Reshaping an antibody interface on an Enterococcus YopX domain protein

The binder covers a patch of strands on its target, a YopX protein domain-containing protein from Enterococcus, and reaches onto neighbouring loops and helices. This surface mixes aromatic and aliphatic side chains with lysines and aspartates. The binder is an antibody Fv, numbered sequentially along each of its heavy and light chains. However plausible they look, the structures and binding outcomes here are all computed, not measured.

Target sequence: MNKPKFRAWDKINQKMYQVSSIHIEDEYMYLFDKNIYEGEFTRKNEDVILMQYTGLKDDSEEQFEIYEKSIVKVVDNQGDYFIGVVEYFADENYPAFDIHAKYYKGWYFESNVLSEAKQNDTLSIYVIGDIYTTPELLSGVE

Starting design: VH: EVQLVQSGPELKKPGASVKVSCKASGYIFSVFNINWVRQAPGQGLEWMGWIDAFLGKITYADDFKGRFVFSLDTSVSTAYLQISSLKAEDTAVYYCERYGFDSNWGQGTLVTVSS VL: DIQVTQSPSSLSASVGDRVTITCITSTDIYKKLNWYQQKPGKVPKLLISGASYLEPGVPSRFSGSGSGTDFTLTISSLQPEDVATYYCLQKYSRQWTFGQGTKVEIK

Folding the sequences together gives this model.
Amino acid sequence: MNKPKFRAWDKINQKMYQVSSIHIEDEYMYLFDKNIYEGEFTRKNEDVILMQYTGLKDDSEEQFEIYEKSIVKVVDNQGDYFIGVVEYFADENYPAFDIHAKYYKGWYFESNVLSEAKQNDTLSIYVIGDIYTTPELLSGVE
Amino acid sequence: EVQLVQSGPELKKPGASVKVSCKASGYIFSVFNINWVRQAPGQGLEWMGWIDAFLGKITYADDFKGRFVFSLDTSVSTAYLQISSLKAEDTAVYYCERYGFDSNWGQGTLVTVSS
Amino acid sequence: DIQVTQSPSSLSASVGDRVTITCITSTDIYKKLNWYQQKPGKVPKLLISGASYLEPGVPSRFSGSGSGTDFTLTISSLQPEDVATYYCLQKYSRQWTFGQGTKVEIK
């Protein structure tokens, strides 16, 4: 069973944090911060944007974790690539992490892009940022 | 906004070398490939290859293996095309292009090789 | 190497006409084909990626279709500012190949 894991963009500090705990009834969470004595601090749910770990790591030597709103570079064995954003598609009645087709125009995927990138040995996937920390990676998208 | 600014026109003799620069701004230089494209006077577009600093990989089109060398200086967000042993048939406009979500072209660098 | 045959090599049409340009490839490239516009004295501009995706800021009179080996760029109602040379680019193999170009003029 995959262990749930989250990160949060703190709108107040304008910074990404790992989530220590989520308090559902009281609508707040603890964010991890190694740079303070307590090691964590609180934020109201309305002051953050919560992102779930997909359960997948990228193909870099570091094996970066792939989250919701991660910006990824997908490269084929011919050297062509696309850059896309990892999203959760429940609002479209598709309860999966995937990449919207607008990012991989002309590429063929039978089903889920993240799954095929990890399973197909002619593809590699790399985390290059996320839409909150590095929005400039998406210059020219619209 | 994404911009690619290339070095100015070059007039060279056969046998000389030239280094065309392509300075990028408005995006994270190291995560997108730079393509090089040649257009001889009155002719169509010709893909020369690409360079990817993120993966440390260069691909040359077959007709451009040898005398054509791509390089990068990520500290100044600049791509380079070096052409050695220039021939008259190398006379062309050389473009750099960044592609990703969209396509952005440099203004082109005319290289003229004349005896 | 994948051969790319673009046709016609030139055409002349009136303002308002429907214009069709084709690219045929020697092998199946799925949808890995782009269309570029180069106006006289200007740098190339990407119009269509992935055979049919209209790039942002490109007028809706431009459209692309096809997959496999037969691809079409269509201008539904030709305008004076559409005078240009149009190129397709196949991106399936590591030897990416432009078509020879189609010069579009106004009668």
């Amino acid at each position: 069973m995959n262990k749930p894991k989250f990160r949060a963009w703190d709108k107040i500090n304008q910074k990404m944090y790992q989530v220590s705990s989520i308090h559902i009834e009281d609508e707040y969470m603890y964010l991890f911060d190694k740079n303070i004595y307590e090691g964590e601090f609180t934020r109201k749910n309305e002051d953050v944007i919560l992102m779930q770990y997909t359960g997948l790591k990228d193909d870099s030597e570091e094996q970066f974790e792939i989250y919701e709103k991660s910006i990824v570079k997908v490269v084929d064995n011919q050297g062509d690539y696309f850059i896309g954003v990892v999203e959760y598609f429940a609002d479209e009645n598709y309860p999966a992490f995937d990449i919207h087709a607008k990012y991989y125009k002309g590429w063929y995927f039978e089903s889920n892009v993240l799954s095929e990138a990890k399973q197909n040995d002619t593809l590699s996937i790399y985390v290059i940022g996320d839409i909150y920390t590095t929005p400039e990676l998406l210059s020219g998208v619209e | 906004e994404v911009q690619l600014v290339q070095s100015g026109p070059e007039l060279k003799k056969p046998g000389a070398s030239v280094k065309v620069s392509c300075k990028a701004s408005g995006y994270i230089f190291s995560v997108f490939n730079i393509n090089w494209v040649r257009q001889a006077p009155g002719q169509g577009l010709e893909w020369m290859g690409w360079i990817d600093a993120f993966l440390g990989k260069i691909t040359y089109a077959d007709d451009f293996k040898g005398r054509f060398v791509f390089s990068l200086d990520t500290s100044v967000s600049t791509a380079y095309l070096q052409i050695s042993s220039l021939k008259a048939e190398d006379t062309a406009v050389y473009y750099c292009e960044r592609y990703g979500f969209d396509s952005n072209w440099g203004q082109g660098t005319l290289v003229t090789v004349s005896s | 190497d994948i051969q790319v045959t673009q046709s016609p090599s030139s055409l002349s049409a009136s303002v308002g006409d429907r214009v069709t340009i084709t690219c045929i490839t020697s092998t199946d490239i799925y949808k890995k084909l782009n269309w570029y516009q180069q106006k006289p004295g200007k740098v190339p501009k990407l119009l269509i990626s992935g055979a049919s995706y209209l790039e942002p800021g490109v007028p809706s009179r431009f459209s692309g279709s096809g997959s496999g080996t037969d691809f079409t760029l269509t201008i539904s109602s030709l305008q004076p500012e559409d005078v240009a040379t149009y190129y397709c680019l196949q991106k399936y193999s590591r030897q990416w190949t432009f078509g020879q170009g189609t010069k579009v003029e106004i009668k």

Each mutant is built on the best design so far and compared with it.

1. What does heavy F54L do in CDR-H2? Result: predicted binding is about the same. Leucine keeps the phenylalanine's packing against target Y126 and I128 and also touches K73. This hydrophobic spot apparently does not require a ring. F54 stays.

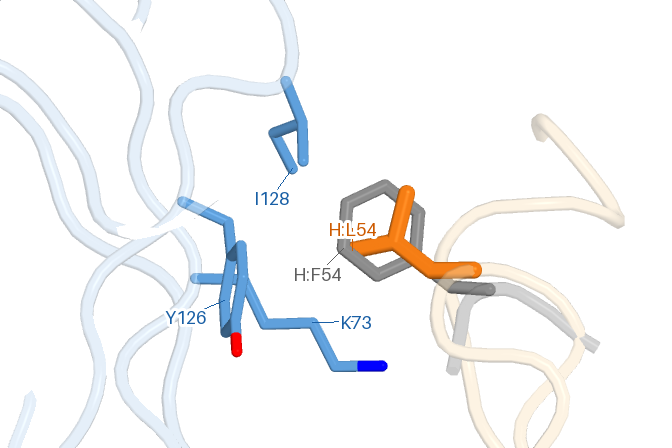
Heavy F54L beside target K73, Y126 and I128, with the old side chain in gray, the new one in orange and target residues in blue. Here and below, any dashes link polar atoms that lie close in one sampled model; the discussion ignores those that don't recur across predictions.

2. How does heavy I28T fare in CDR-H1? Result: the modelled interface improves, and the substitution is carried forward. Isoleucine packs against target E136 and L137, in a helix, while threonine packs only against L137. A more polar group may sit more comfortably beside the glutamate, though these contacts alone do not explain the gain.

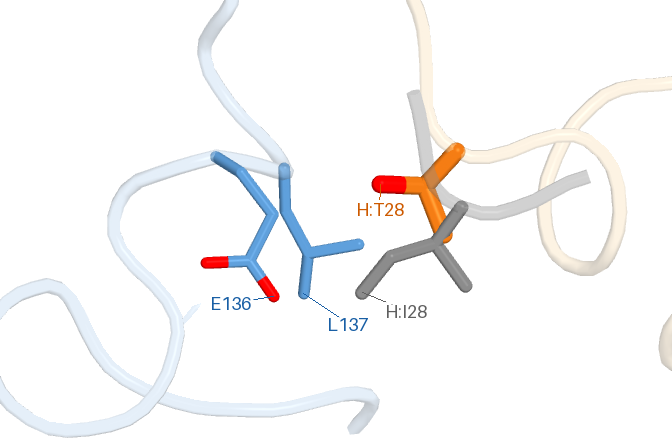
Heavy I28T with target E136 and L137.

3. What happens with heavy Y99F, which removes a hydroxyl in CDR-H3? Result: the mutant is predicted to bind worse. Phenylalanine keeps the backbone hydrogen bond to target Y81 and adds packing against it, but heavy N33 loses a hydrogen bond to the backbone of target G79. That loss may offset the packing. Y99 stays.

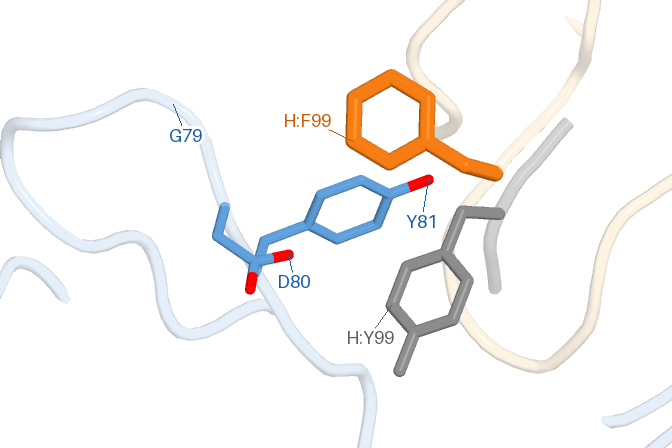
Heavy Y99F with target G79, D80 and Y81.

4. What comes of heavy F101N, also in CDR-H3? Result: it outperforms in silico and becomes the best design so far. Phenylalanine packs against target I83, L138, G140 and V141, with a backbone hydrogen bond to K105. Asparagine packs against F82, I83 and V141 and hydrogen bonds to the backbones of I83 and Y103. Its amide probably satisfies backbone groups that a phenyl ring cannot.

Elsewhere, heavy V31 gains packing on target I83, and heavy R98 bonds to the backbone of target G140. Heavy N33 loses its bond to target G79, and light P56 leaves target E142.

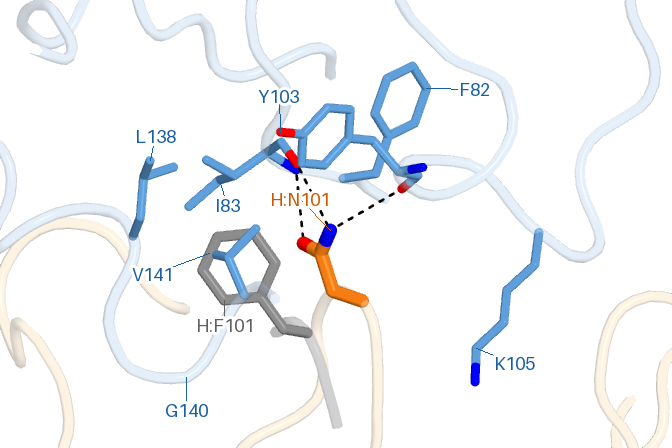
Heavy F101N with target F82, I83, Y103, K105, L138, G140 and V141.

5. Where does heavy L55R, in CDR-H2, rank? Result: it ranks lower, so L55 remains. Both side chains pack against target V75 and Y126. Arginine brings a charge to this hydrophobic patch without gaining a salt bridge, which is a likely cost.

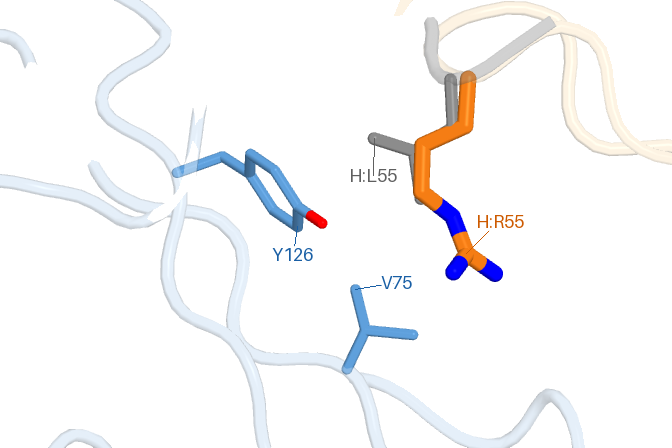
Heavy L55R with target V75 and Y126.

6. What is the effect of heavy D102P in CDR-H3? Result: the modelled interface deteriorates, and D102 is kept. Aspartate only grazes target G140, and proline grazes G140 and E142. Heavy Y99 and light K32 gain polar contacts with target D80, and Y99 packs on target Y81, but heavy N101 loses its packing on target I83. Proline's constrained backbone may shift its neighbour.

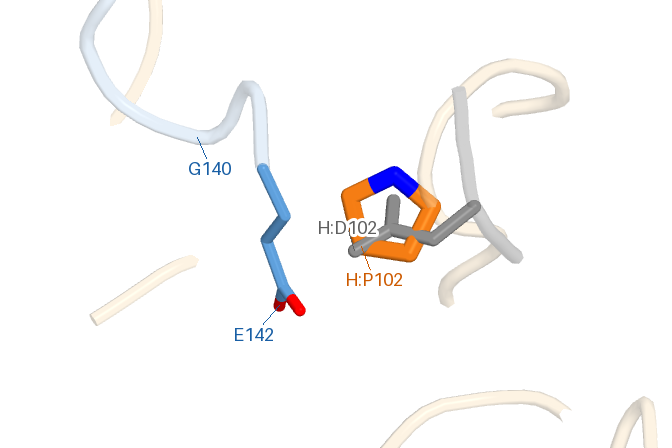
Heavy D102P with target G140 and E142.

7. How does heavy T28Y compare? Result: predicted binding holds level, and T28 stays. In the best design so far, threonine packs on target L137 and now also hydrogen bonds to the backbone of E136. Tyrosine gives up that bond but packs against both residues, perhaps an even trade.

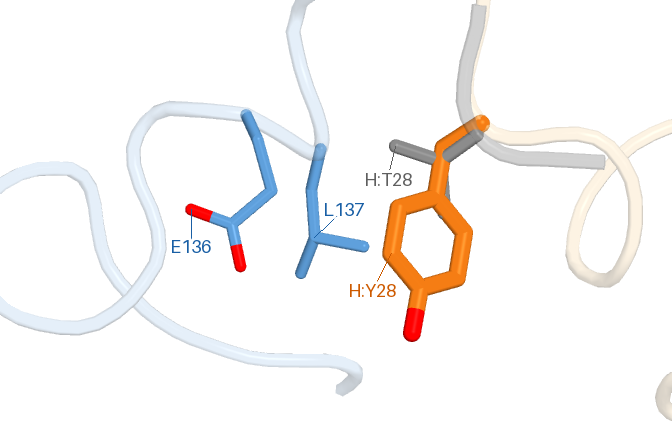
Heavy T28Y with target E136 and L137.

8. What does heavy Y99F do with N101 in place? Result: predicted binding is stronger, and the substitution is adopted. Phenylalanine again keeps the backbone bond to target Y81 and adds packing there, while heavy W50 gains a hydrogen bond to the backbone of target Q78. The bond from heavy N33 to target G79 has already gone with F101N, so this time there may be less to lose. The same substitution can have opposite effects in different backgrounds.

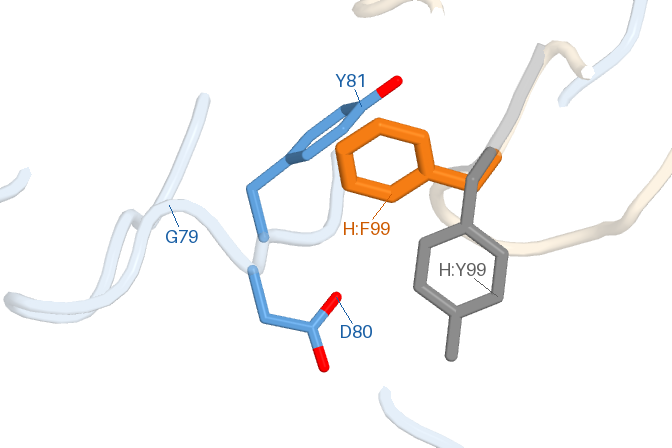
Heavy Y99F with target G79, D80 and Y81.

9. What follows from light K32N in CDR-L1? Result: the mutant underperforms in silico. Lysine forms a salt bridge with target D76, whereas the shorter, neutral asparagine makes no stable contact with the target. Losing the charge pair is the likely cause, and K32 stays.

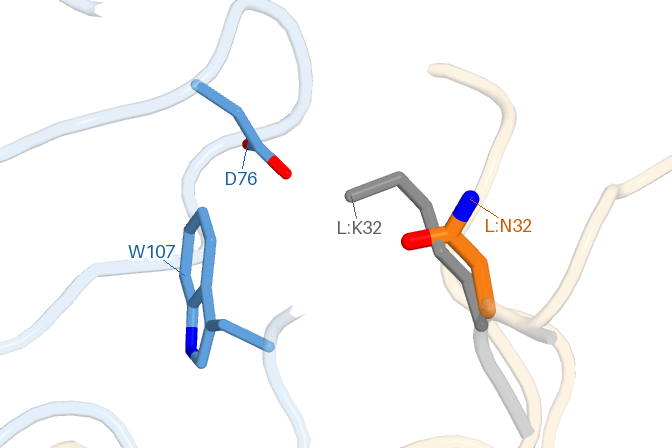
Light K32N with target D76 and W107.

10. How does light R94Y play out in CDR-L3? Result: the ranking is essentially unchanged, and R94 is retained. Arginine and tyrosine both hydrogen bond to target Q78 through their own backbone, which may be why the side chain makes little difference.

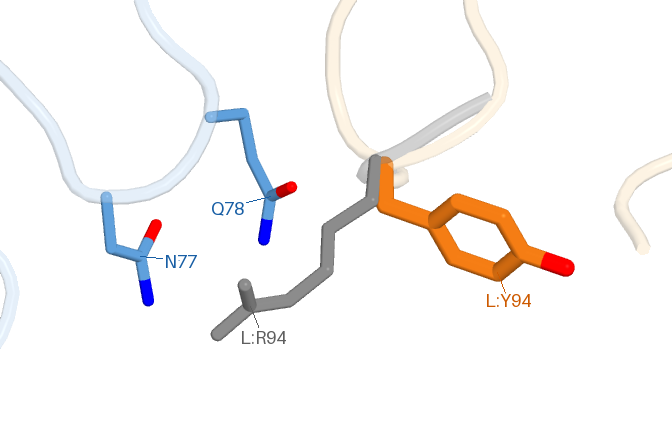
Light R94Y with target N77 and Q78.

11. What about heavy T28R? Result: it is predicted to bind worse, so T28 remains. Arginine keeps the packing on target L137 and replaces the bond to the backbone of E136 with a salt bridge to its side chain. Heavy W50 also loses its bond to target Q78. A salt bridge on a flexible side chain may not repay those losses.

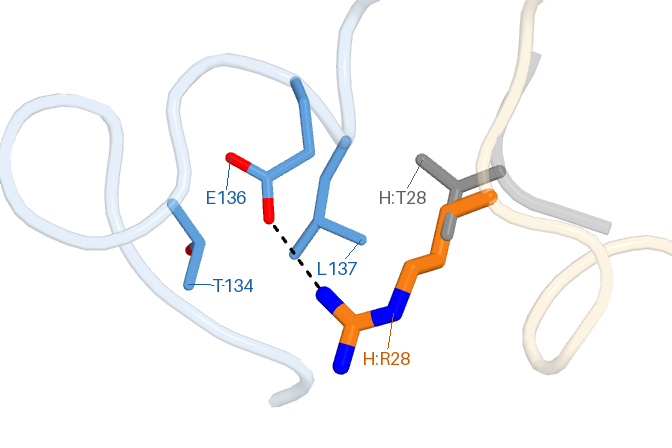
Heavy T28R with target T134, E136 and L137.

12. What does heavy L55V change? Result: predicted binding is weaker, and L55 stays. Leucine reaches both target V75 and Y126, but the shorter valine reaches only Y126. Together with the arginine mutant, this suggests the position needs both length and hydrophobicity.

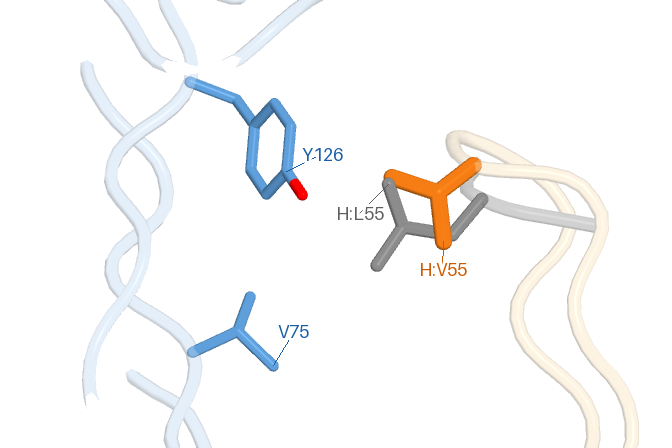
Heavy L55V with target V75 and Y126.

13. How does heavy R98P fare at the base of CDR-H3? Result: it ranks far lower and is dropped. Arginine hydrogen bonds to the backbone of target G140. With proline, no reliable binding pose emerges, so its contacts cannot be read. Proline cannot donate that bond and may also distort the loop.

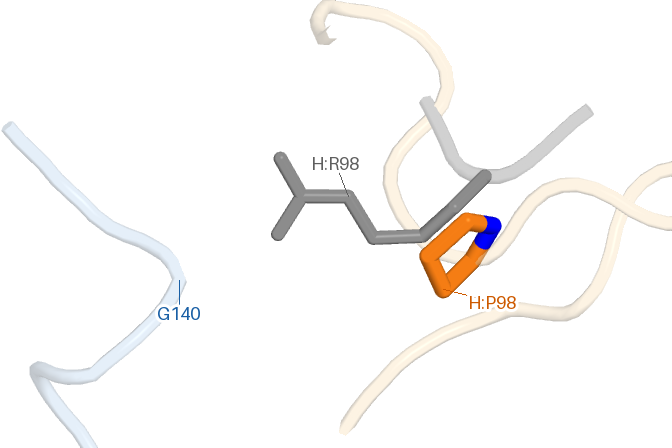
Heavy R98P with target G140.

14. What happens with light R94N? Result: predicted binding is much the same, and R94 stays. The arginine's backbone bond to target Q78 gives way to a glancing contact. Even that bond therefore seems to contribute little.

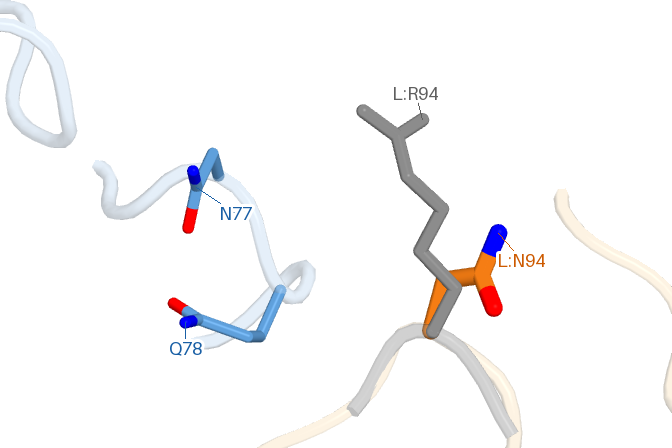
Light R94N with target N77 and Q78.

15. What comes of heavy G100F in CDR-H3? Result: the modelled interface deteriorates sharply, so G100 remains. Glycine just brushes target Y81, while phenylalanine packs against Y81, F82, I83 and V141. However, heavy T28 and W50 lose their bonds to the backbones of target E136 and Q78, and heavy V31 loses its packing on target I83. The ring may wedge the surfaces apart.

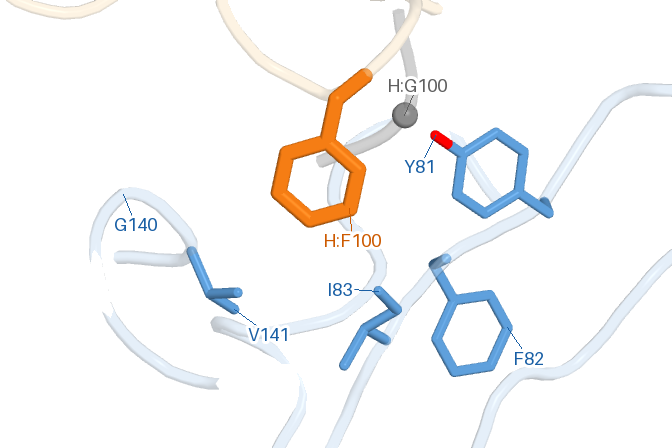
Heavy G100F with target Y81, F82, I83, G140 and V141.

16. Where does light S52Y, in CDR-L2, rank? Result: about level, and S52 is kept. Serine hydrogen bonds to target Y108, which tyrosine only skims, and light Y53 loses its packing on target G106. These loop contacts appear to carry little weight.

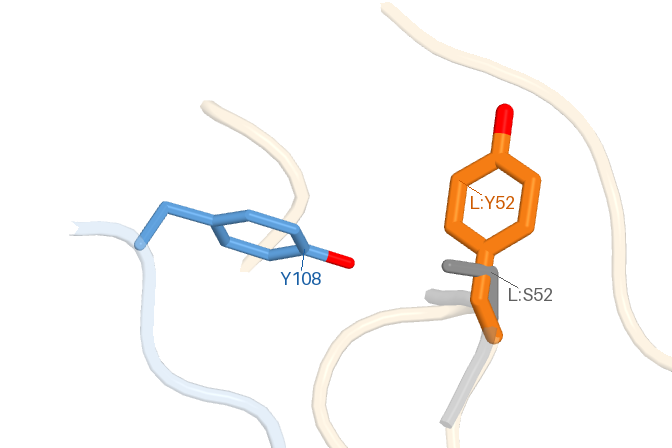
Light S52Y with target Y108.

17. What does heavy G100E do? Result: it is predicted to bind far worse, and G100 stays. Glycine lies lightly against target Y81, whereas the glutamate mutant has no dependable pose. With both an aromatic and an acidic replacement faring badly, the likely need is for glycine's small size or backbone flexibility.

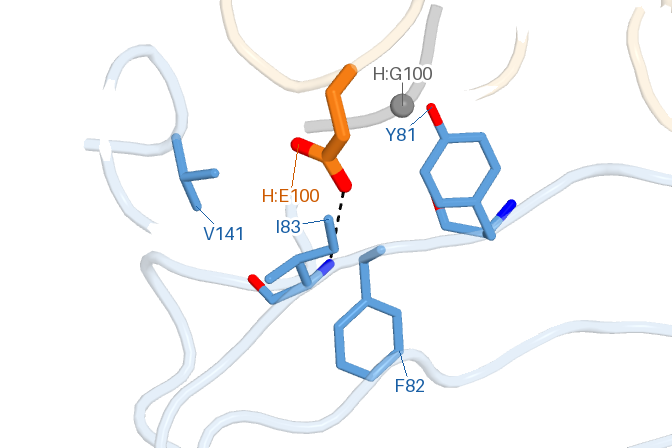
Heavy G100E with target Y81, F82, I83 and V141.

The best design overall carries heavy I28T + Y99F + F101N. It ranks far higher than the start, and its interface is predicted with confidence.

Final design: VH: EVQLVQSGPELKKPGASVKVSCKASGYTFSVFNINWVRQAPGQGLEWMGWIDAFLGKITYADDFKGRFVFSLDTSVSTAYLQISSLKAEDTAVYYCERFGNDSNWGQGTLVTVSS VL: DIQVTQSPSSLSASVGDRVTITCITSTDIYKKLNWYQQKPGKVPKLLISGASYLEPGVPSRFSGSGSGTDFTLTISSLQPEDVATYYCLQKYSRQWTFGQGTKVEIK

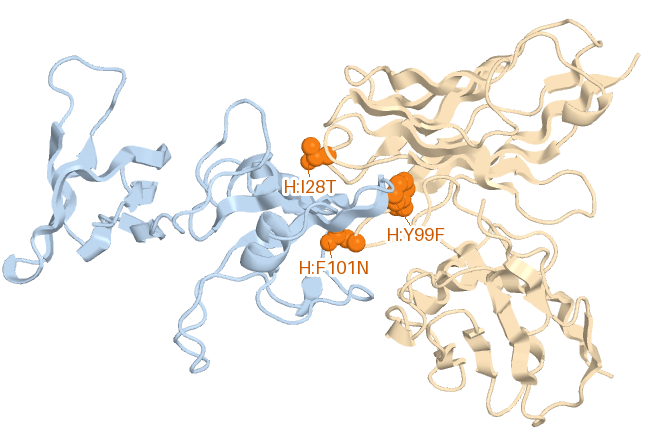
The whole final complex, with the target in pale blue, the binder in pale orange and side chains that differ from the start as orange spheres.

So what does this target want? The predictions favor a close fit of CDR-H3 against target Y81, F82 and I83. That means glycine at heavy 100, asparagine at heavy 101 to bond with the target backbone, and phenylalanine at heavy 99 once N101 is present. Heavy R98 bonds to target G140, and threonine or tyrosine at heavy 28 suits target E136 and L137.

They also favor leucine at heavy 55, spanning target V75 and Y126, and lysine at light 32, opposite target D76. Salt bridges from heavy D52 to target K73 and from light K91 to target D80 appear in both the starting and final models, though neither is tested. Heavy 54, light 52 and light 94 tolerate the substitutions tried.

The changes to avoid are bulk or charge at heavy 100, proline at heavy 98 or 102, arginine at heavy 28 or 55, and shortening heavy 55 to valine. A new contact is worth judging by what it displaces elsewhere in the modelled interface.